# Tuning a minibinder against adenosylmethionine decarboxylase

A histidine on a helix, with two phenylalanines from a designed binder resting against it, marks this site on adenosylmethionine decarboxylase from Bacteroidota. The binder is a helical miniprotein of 74 residues. All structures and effects on binding here are computed, from a prediction model's assessment of the interface, and none is measured.

Target: MNYTPGLHVLAEISTDATHLLADYAPLRQFYAERIGAYGLQAVGEVFHPFEGGGFTGVICLTESHLAVHTWPEFGLLTFDVYLSNFRRVNDGKARHLLEDTLSFFKATRYTSHEVRR

Starting binder: GELSEEQERLLDYLLFSPAGRQIRIEALRKGLSEAELRRRYEALARKYGKGVSEAEQQEVIDRALAFYRAEKAQ

Predicted complex (target, then binder):
């Protein structure tokens, strides 16, 4: 069996809904529900709020990770998800998690990139 | 519970291929019953589920329907 690269989806997302960039609790719950729906498994998470607003959230998955960094002062967040394809194909889940994130934050525009690794 | 590699490939196709995405989009837009959605997934699975028995295909379709329910609840 040869190593099969996973898919790393990265995005820079803009939104006018800056209140969603300030409080991590709604996003934490949203991702818990979405991870369950995809049949993925979280093994740990850290959500760290910053003085002045914004937060970093990182979720460790059995099949890699998901991370978000928010900047309410710029109406901006960065998102990335890396899902391994070792045991099963997860590319569609990685791409759809970006779609979920765009919807949650009510994105007005975004850029994205994909990397095999 | 755990799907085989061939079942996971079928599931990815049902959920995220152009054909699979269109079925789910139409189901959400028009309010198709789950029985109708299952029949559409069955048609795709018969066509693209090489190496997956009918019973194994139904297990995959159950997972695809669960994904649809979660999406609809949002």

Each mutant carries one edit to the binder and is compared with the parent, meaning the best design so far.

1. If only predicted gains count, does arginine 63 to serine qualify? It doesn't; predicted binding goes down. Arg63, on the binder's fourth helix, lies near the target's Arg88, so removing it might seem to relieve a repulsion between positive charges. Yet the serine mutant cannot be placed reliably on the target. The contacts don't explain the loss, and Arg63 stays.

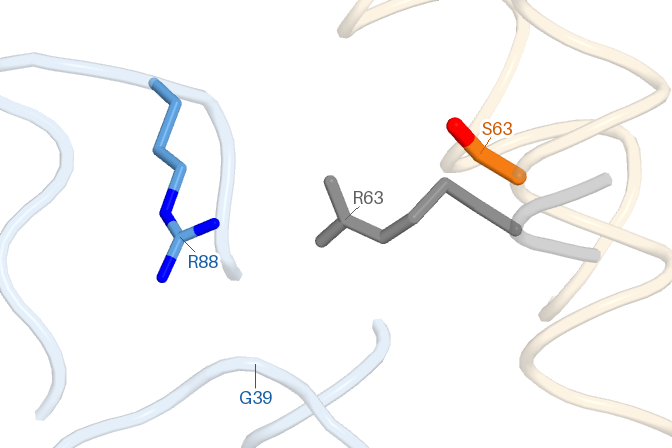
Arginine 63 to serine near the target's Gly39 and Arg88, with the old side chain gray, the new one orange and target residues blue. Each close-up shows one of several predicted models, with close polar atoms joined by dashes; only those that persist from model to model count as bonds in the text.

2. Does predicted binding survive arginine 24 to lysine intact? No, it weakens. Arg24, on the binder's second helix, only grazes the target's His96. Lysine keeps the positive charge on a smaller head group, but the model finds no dependable arrangement for the complex. So faint a contact offers little explanation.

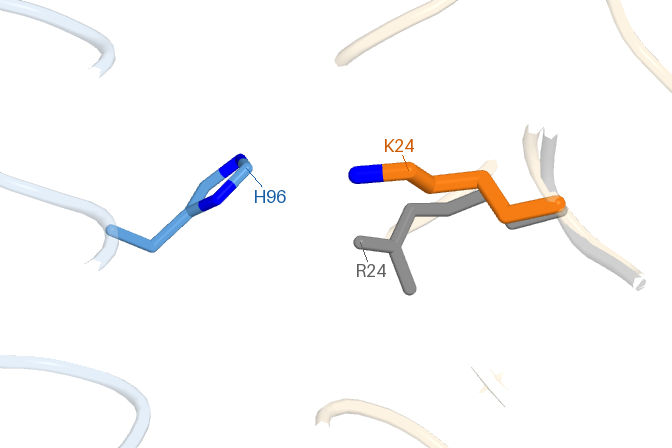
Arginine 24 to lysine, laid onto the parent's pose, beside the target's His96.

3. Is there any binding benefit from glutamate 5 to proline? Yes, a large predicted benefit. Neither residue makes lasting contact with the target. The position lies at the start of the binder's first helix, where proline's rigid ring often fits well, so the edit may steady a helix that carries several interface residues. This mutant becomes the parent.

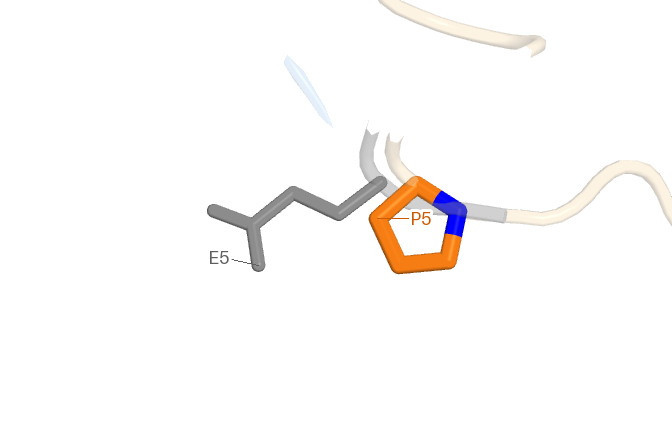
Glutamate 5 to proline, with no target residue near enough to draw.

4. Is binding tighter, looser or the same with phenylalanine 16 to tyrosine? Much looser, the model predicts. In the parent, Phe16 reaches from the first helix to lie against the target's Tyr38, Gly92, Lys93 and His96. Tyrosine adds only a hydroxyl, yet the mutant's placement becomes uncertain. The spot probably lacks either room or a hydrogen-bond partner for that polar tip.

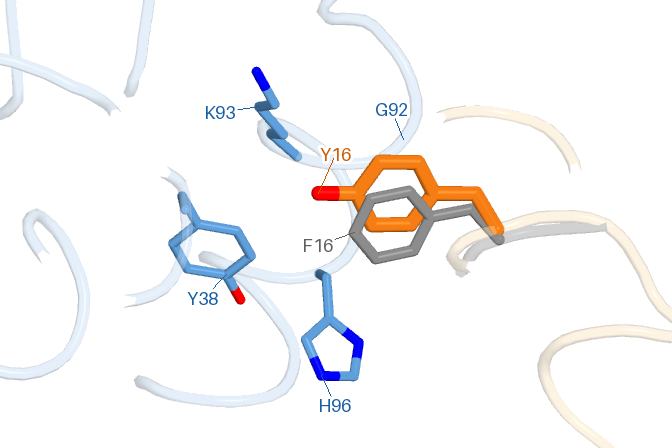
Phenylalanine 16 to tyrosine, laid onto the parent's pose, among the target's Tyr38, Gly92, Lys93 and His96.

5. Does aspartate 12 to asparagine qualify as an improvement? It doesn't; predicted binding falls sharply. Asp12, on the binder's first helix, sits against Val89 in a target loop. Asparagine has nearly the same shape but no charge, and it yields no trustworthy model of the complex. That suggests the negative charge matters here.

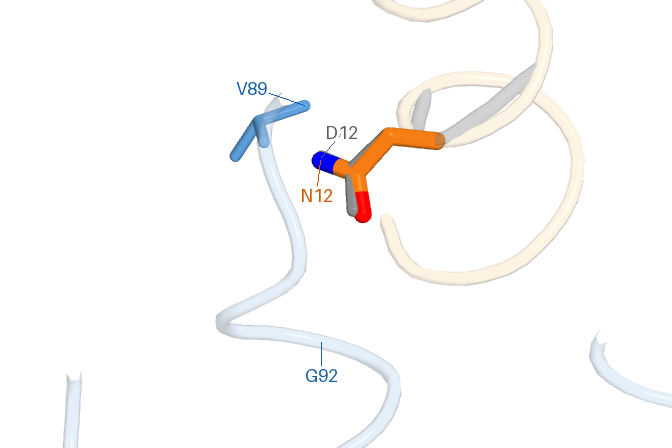
Aspartate 12 to asparagine, laid onto the parent's pose, near the target's Val89 and Gly92.

6. Does binding come through glutamine 7 to glutamate unharmed? No, it is predicted to weaken greatly. Gln7, also on the first helix, has no persistent partner on the target, yet the mutant fails to dock convincingly. The contacts give no reason, though another negative charge in this acidic stretch might unsettle the helix.

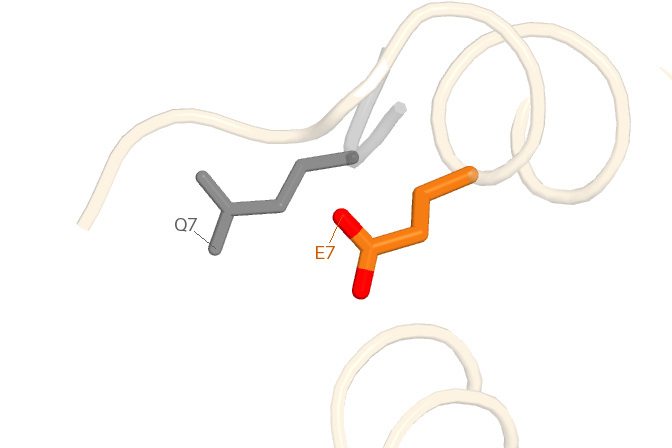
Glutamine 7 to glutamate, with no target residue within drawing range.

7. Does binding gain anything from arginine 24 to methionine? Yes, a predicted benefit. The light touch on the target's His96 disappears, uncharged Met24 makes no steady contact in its place, and the binder's Glu71 loses its hydrogen bond to His96. The interface contacts therefore don't account for the gain. Since lysine fares worse, a nonpolar chain may simply suit this part of the binder better than a positive one. Met24 joins Pro5 in the parent.

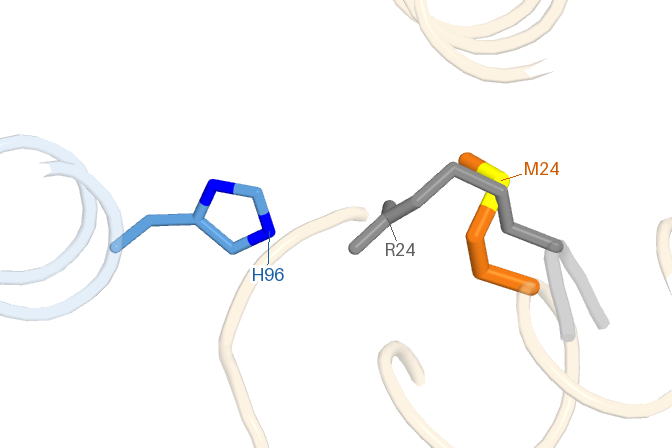
Arginine 24 to methionine beside the target's His96.

8. What is the verdict on glutamate 8 to glutamine? Far looser predicted binding. Glu8, on the binder's first helix, lies along the target's Arg88 and forms a salt bridge with it. Glutamine keeps the length but cannot pair charges, and the binding position is left in doubt. The salt bridge is probably an anchor.

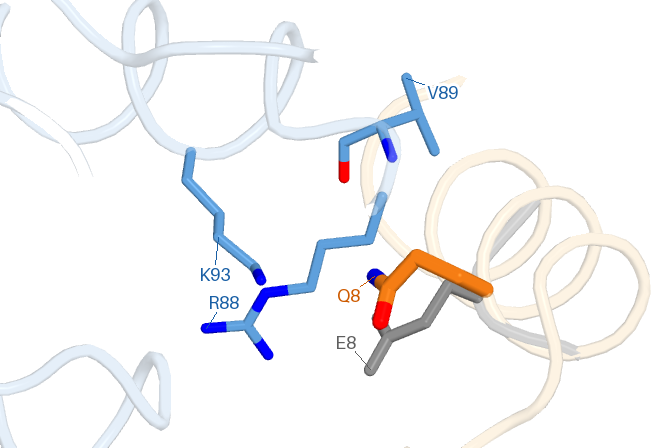
Glutamate 8 to glutamine, laid onto the parent's pose, near the target's Arg88, Val89 and Lys93.

9. With only improvements kept, does glutamine 74 to methionine make the cut? It does; predicted binding goes up. Gln74, at the binder's tail, rests on the target's Arg34. Methionine keeps that contact and also reaches the target's Phe30. Its flexible, greasy side chain suits both an aromatic ring and the hydrocarbon stem of arginine, which likely explains the gain. The parent now carries Met74 as well.

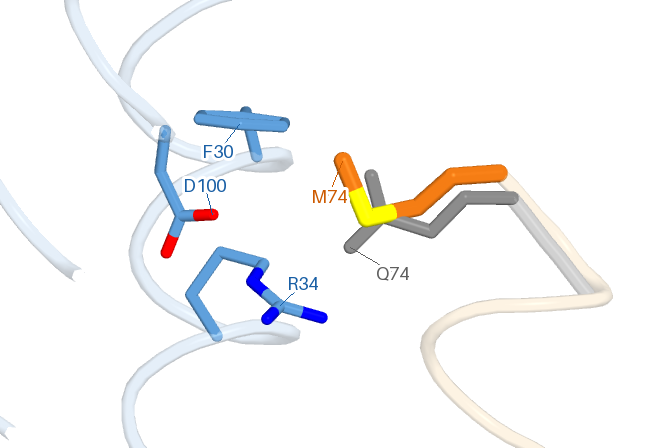
Glutamine 74 to methionine by the target's Phe30, Arg34 and Asp100.

10. Does binding withstand glutamate 8 to arginine? No, the prediction is much weaker. In the current parent, Glu8 forms salt bridges with both Arg88 and Lys93 of the target. Arginine would bring a positive charge to two positive neighbors, and no reliable complex emerges. Together with the glutamine result, this points to a need for negative charge.

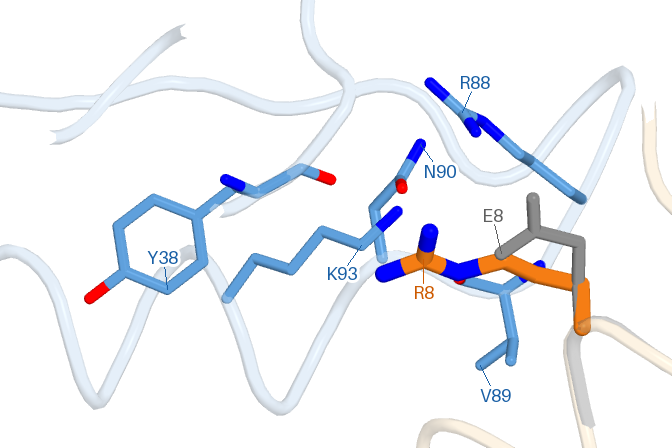
Glutamate 8 to arginine, laid onto the parent's pose, near the target's Arg88, Val89 and Lys93.

11. Is there a benefit in arginine 21 to tyrosine? None; it is a serious predicted liability. Arg21 extends from the binder's second helix to form a salt bridge with the target's Glu99. Tyrosine's stiff, neutral ring cannot reproduce that pairing, a plausible reason why the model no longer settles on a fit.

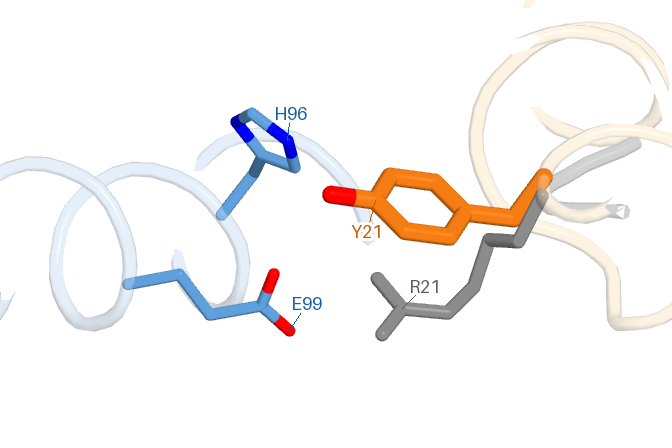
Arginine 21 to tyrosine, laid onto the parent's pose, near the target's His96 and Glu99.

12. Does phenylalanine 67 to glutamine tighten binding, loosen it or leave it alone? It loosens it greatly, by prediction. Phe67, on the binder's fourth helix, covers the target's Ala37, Tyr38 and His96, bridging two target helices. With glutamine the docking is unconvincing, presumably because a slender polar chain is a poor substitute for a broad nonpolar face.

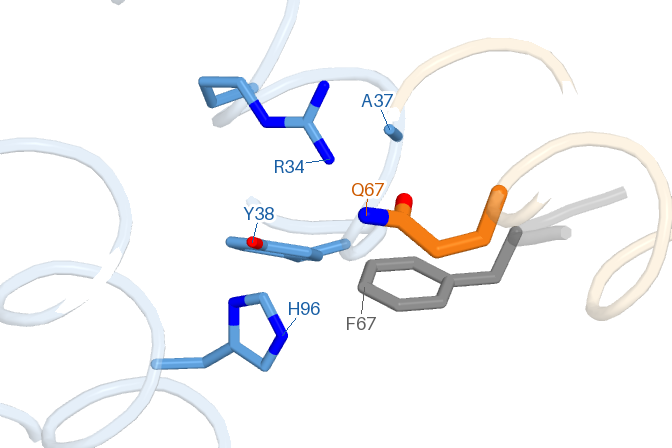
Phenylalanine 67 to glutamine by the target's Arg34, Ala37, Tyr38 and His96.

13. Does glutamate 71 to tyrosine earn a place as an improvement? It doesn't; predicted binding drops steeply. Glu71, on the fourth helix, forms a salt bridge with the target's Arg34 but also lies near its negatively charged Asp100. Tyrosine removes attraction and repulsion together while adding bulk, and the mutant has no clear placement. The salt bridge seems to be worth the awkward neighbor, though crowding could also contribute.

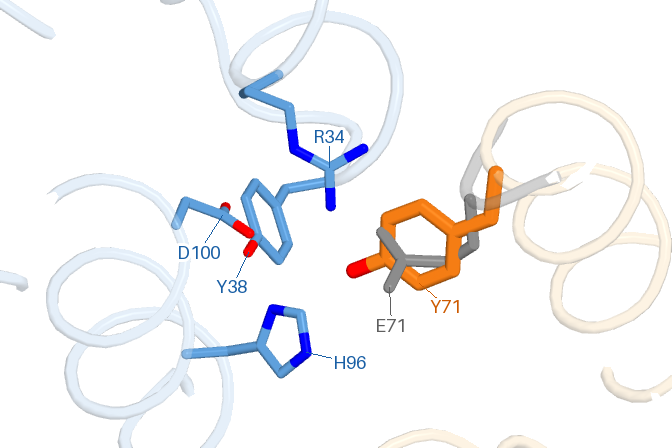
Glutamate 71 to tyrosine, laid onto the parent's pose, among the target's Arg34, Tyr38, His96 and Asp100.

14. Does binding hold up under phenylalanine 67 to valine? No, it weakens severely in the prediction. Valine is nonpolar but probably too short to span the target's Ala37, Tyr38 and His96 as the ring does, and the modelled complex is again unreliable. Taken with glutamine, this suggests that the position needs size and a flat surface as well as greasiness.

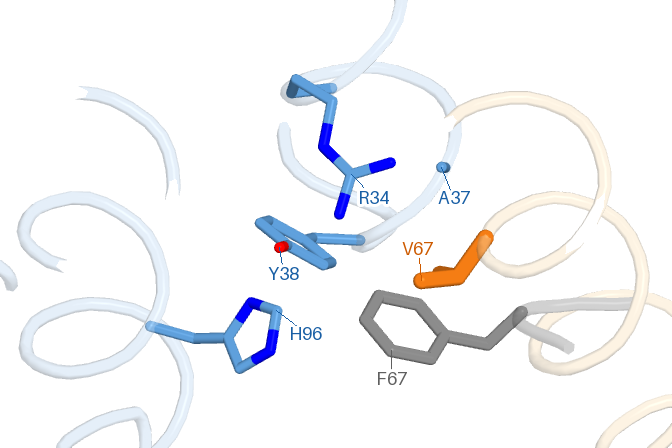
Phenylalanine 67 to valine by the target's Arg34, Ala37, Tyr38 and His96.

15. Does aspartate 12 to glutamine bring any advantage? None; it carries a heavy predicted cost. In this parent, Asp12 touches the target's Val89 and also forms a hydrogen bond with the backbone of Gly92. Glutamine is longer and neutral, and the model cannot seat it with confidence. Like asparagine, it lacks the carboxylate that probably makes aspartate a good partner for that backbone.

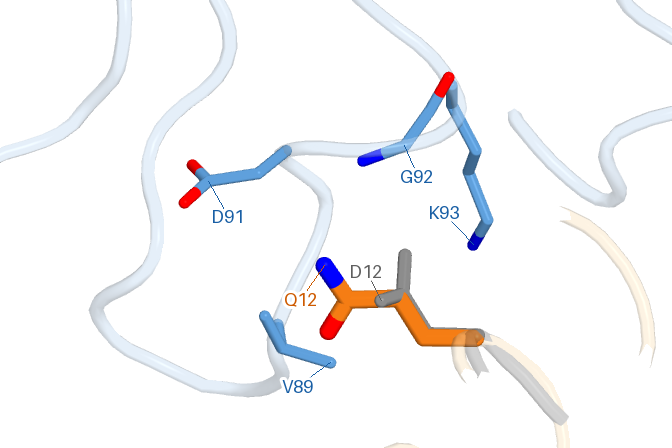
Aspartate 12 to glutamine, laid onto the parent's pose, near the target's Val89, Asp91, Gly92 and Lys93.

16. Tighter, looser or the same for alanine 70 to glutamine? Much looser, as computed. Ala70, on the binder's fourth helix, just brushes the target's Arg34 and Ala37. A longer side chain might seem able to add contact, but the complex becomes doubtful. The gap may be too narrow for much more than a methyl group.

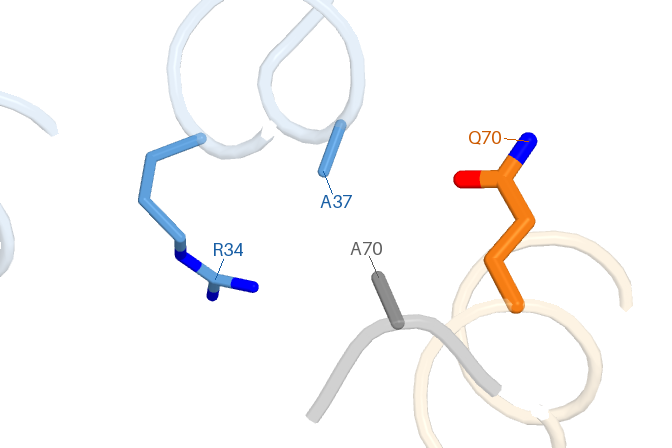
Alanine 70 to glutamine next to the target's Arg34 and Ala37.

17. Does aspartate 12 to lysine count as a gain? It doesn't; predicted binding goes far down. The contacts with the target's Val89 and Gly92 are gone, and the binder adopts a different pose, with Lys12 against the target's Phe50 and Trp71 and hydrogen bonded to the backbone of Thr70. These new contacts evidently don't compensate. All three replacements remove the negative charge, which the original site appears to favor.

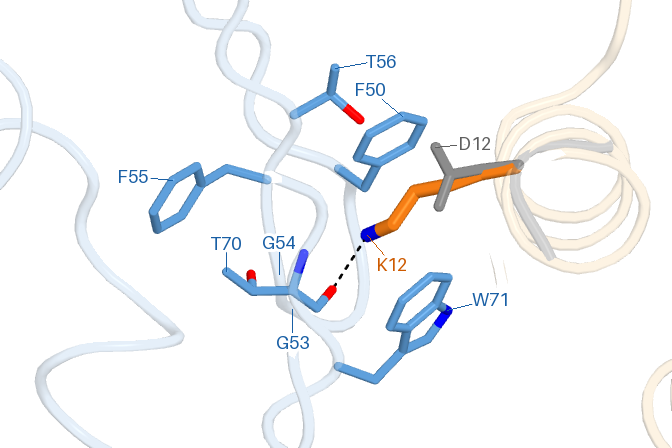
Aspartate 12 to lysine, with the old binder laid onto the new pose, near the target's Phe50, Thr70 and Trp71.

The best design is the ninth mutant, combining glutamate 5 to proline, arginine 24 to methionine and glutamine 74 to methionine. Its interface is modelled with confidence, and it is predicted to bind far better than the starting design.

Final binder: GELSPEQERLLDYLLFSPAGRQIMIEALRKGLSEAELRRRYEALARKYGKGVSEAEQQEVIDRALAFYRAEKAM

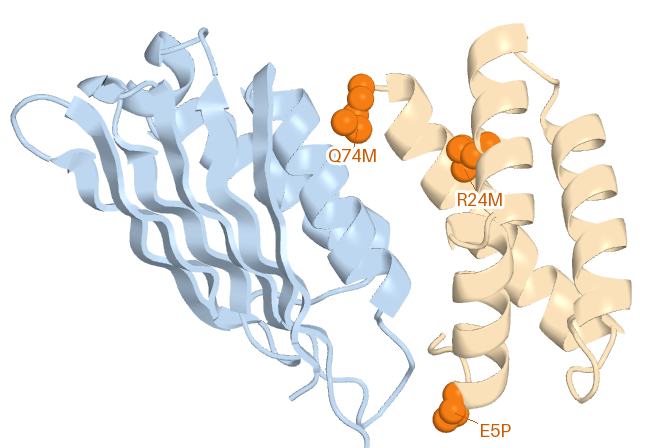
The final complex, with the target pale blue, the binder pale orange and the side chains that differ from the start as orange spheres.

So what does this target want? At the center, the predictions favor two plain aromatic rings, the binder's Phe16 and Phe67, against the target's Tyr38 and His96. Around them they favor matched charges: binder Glu8 with target Arg88 and Lys93, Arg21 with Glu99, and Glu71 with Arg34. The binder's Glu2 also pairs with the target's Arg87, though no mutant tests it. Position 12 does best with a short acidic side chain by the target's Val89 and Gly92, position 70 with a small one, and position 74 with a flexible nonpolar one reaching the target's Phe30. Away from direct contact, proline at 5 and methionine at 24 are favored.

The predictions argue against adding a hydroxyl to the binder's Phe16, shrinking Phe67 or making it polar, and neutralizing or reversing the paired charges. They also advise caution with edits that look harmless, since both removing Arg63 from beside a like charge and putting an acid at position 7 lower the computed binding.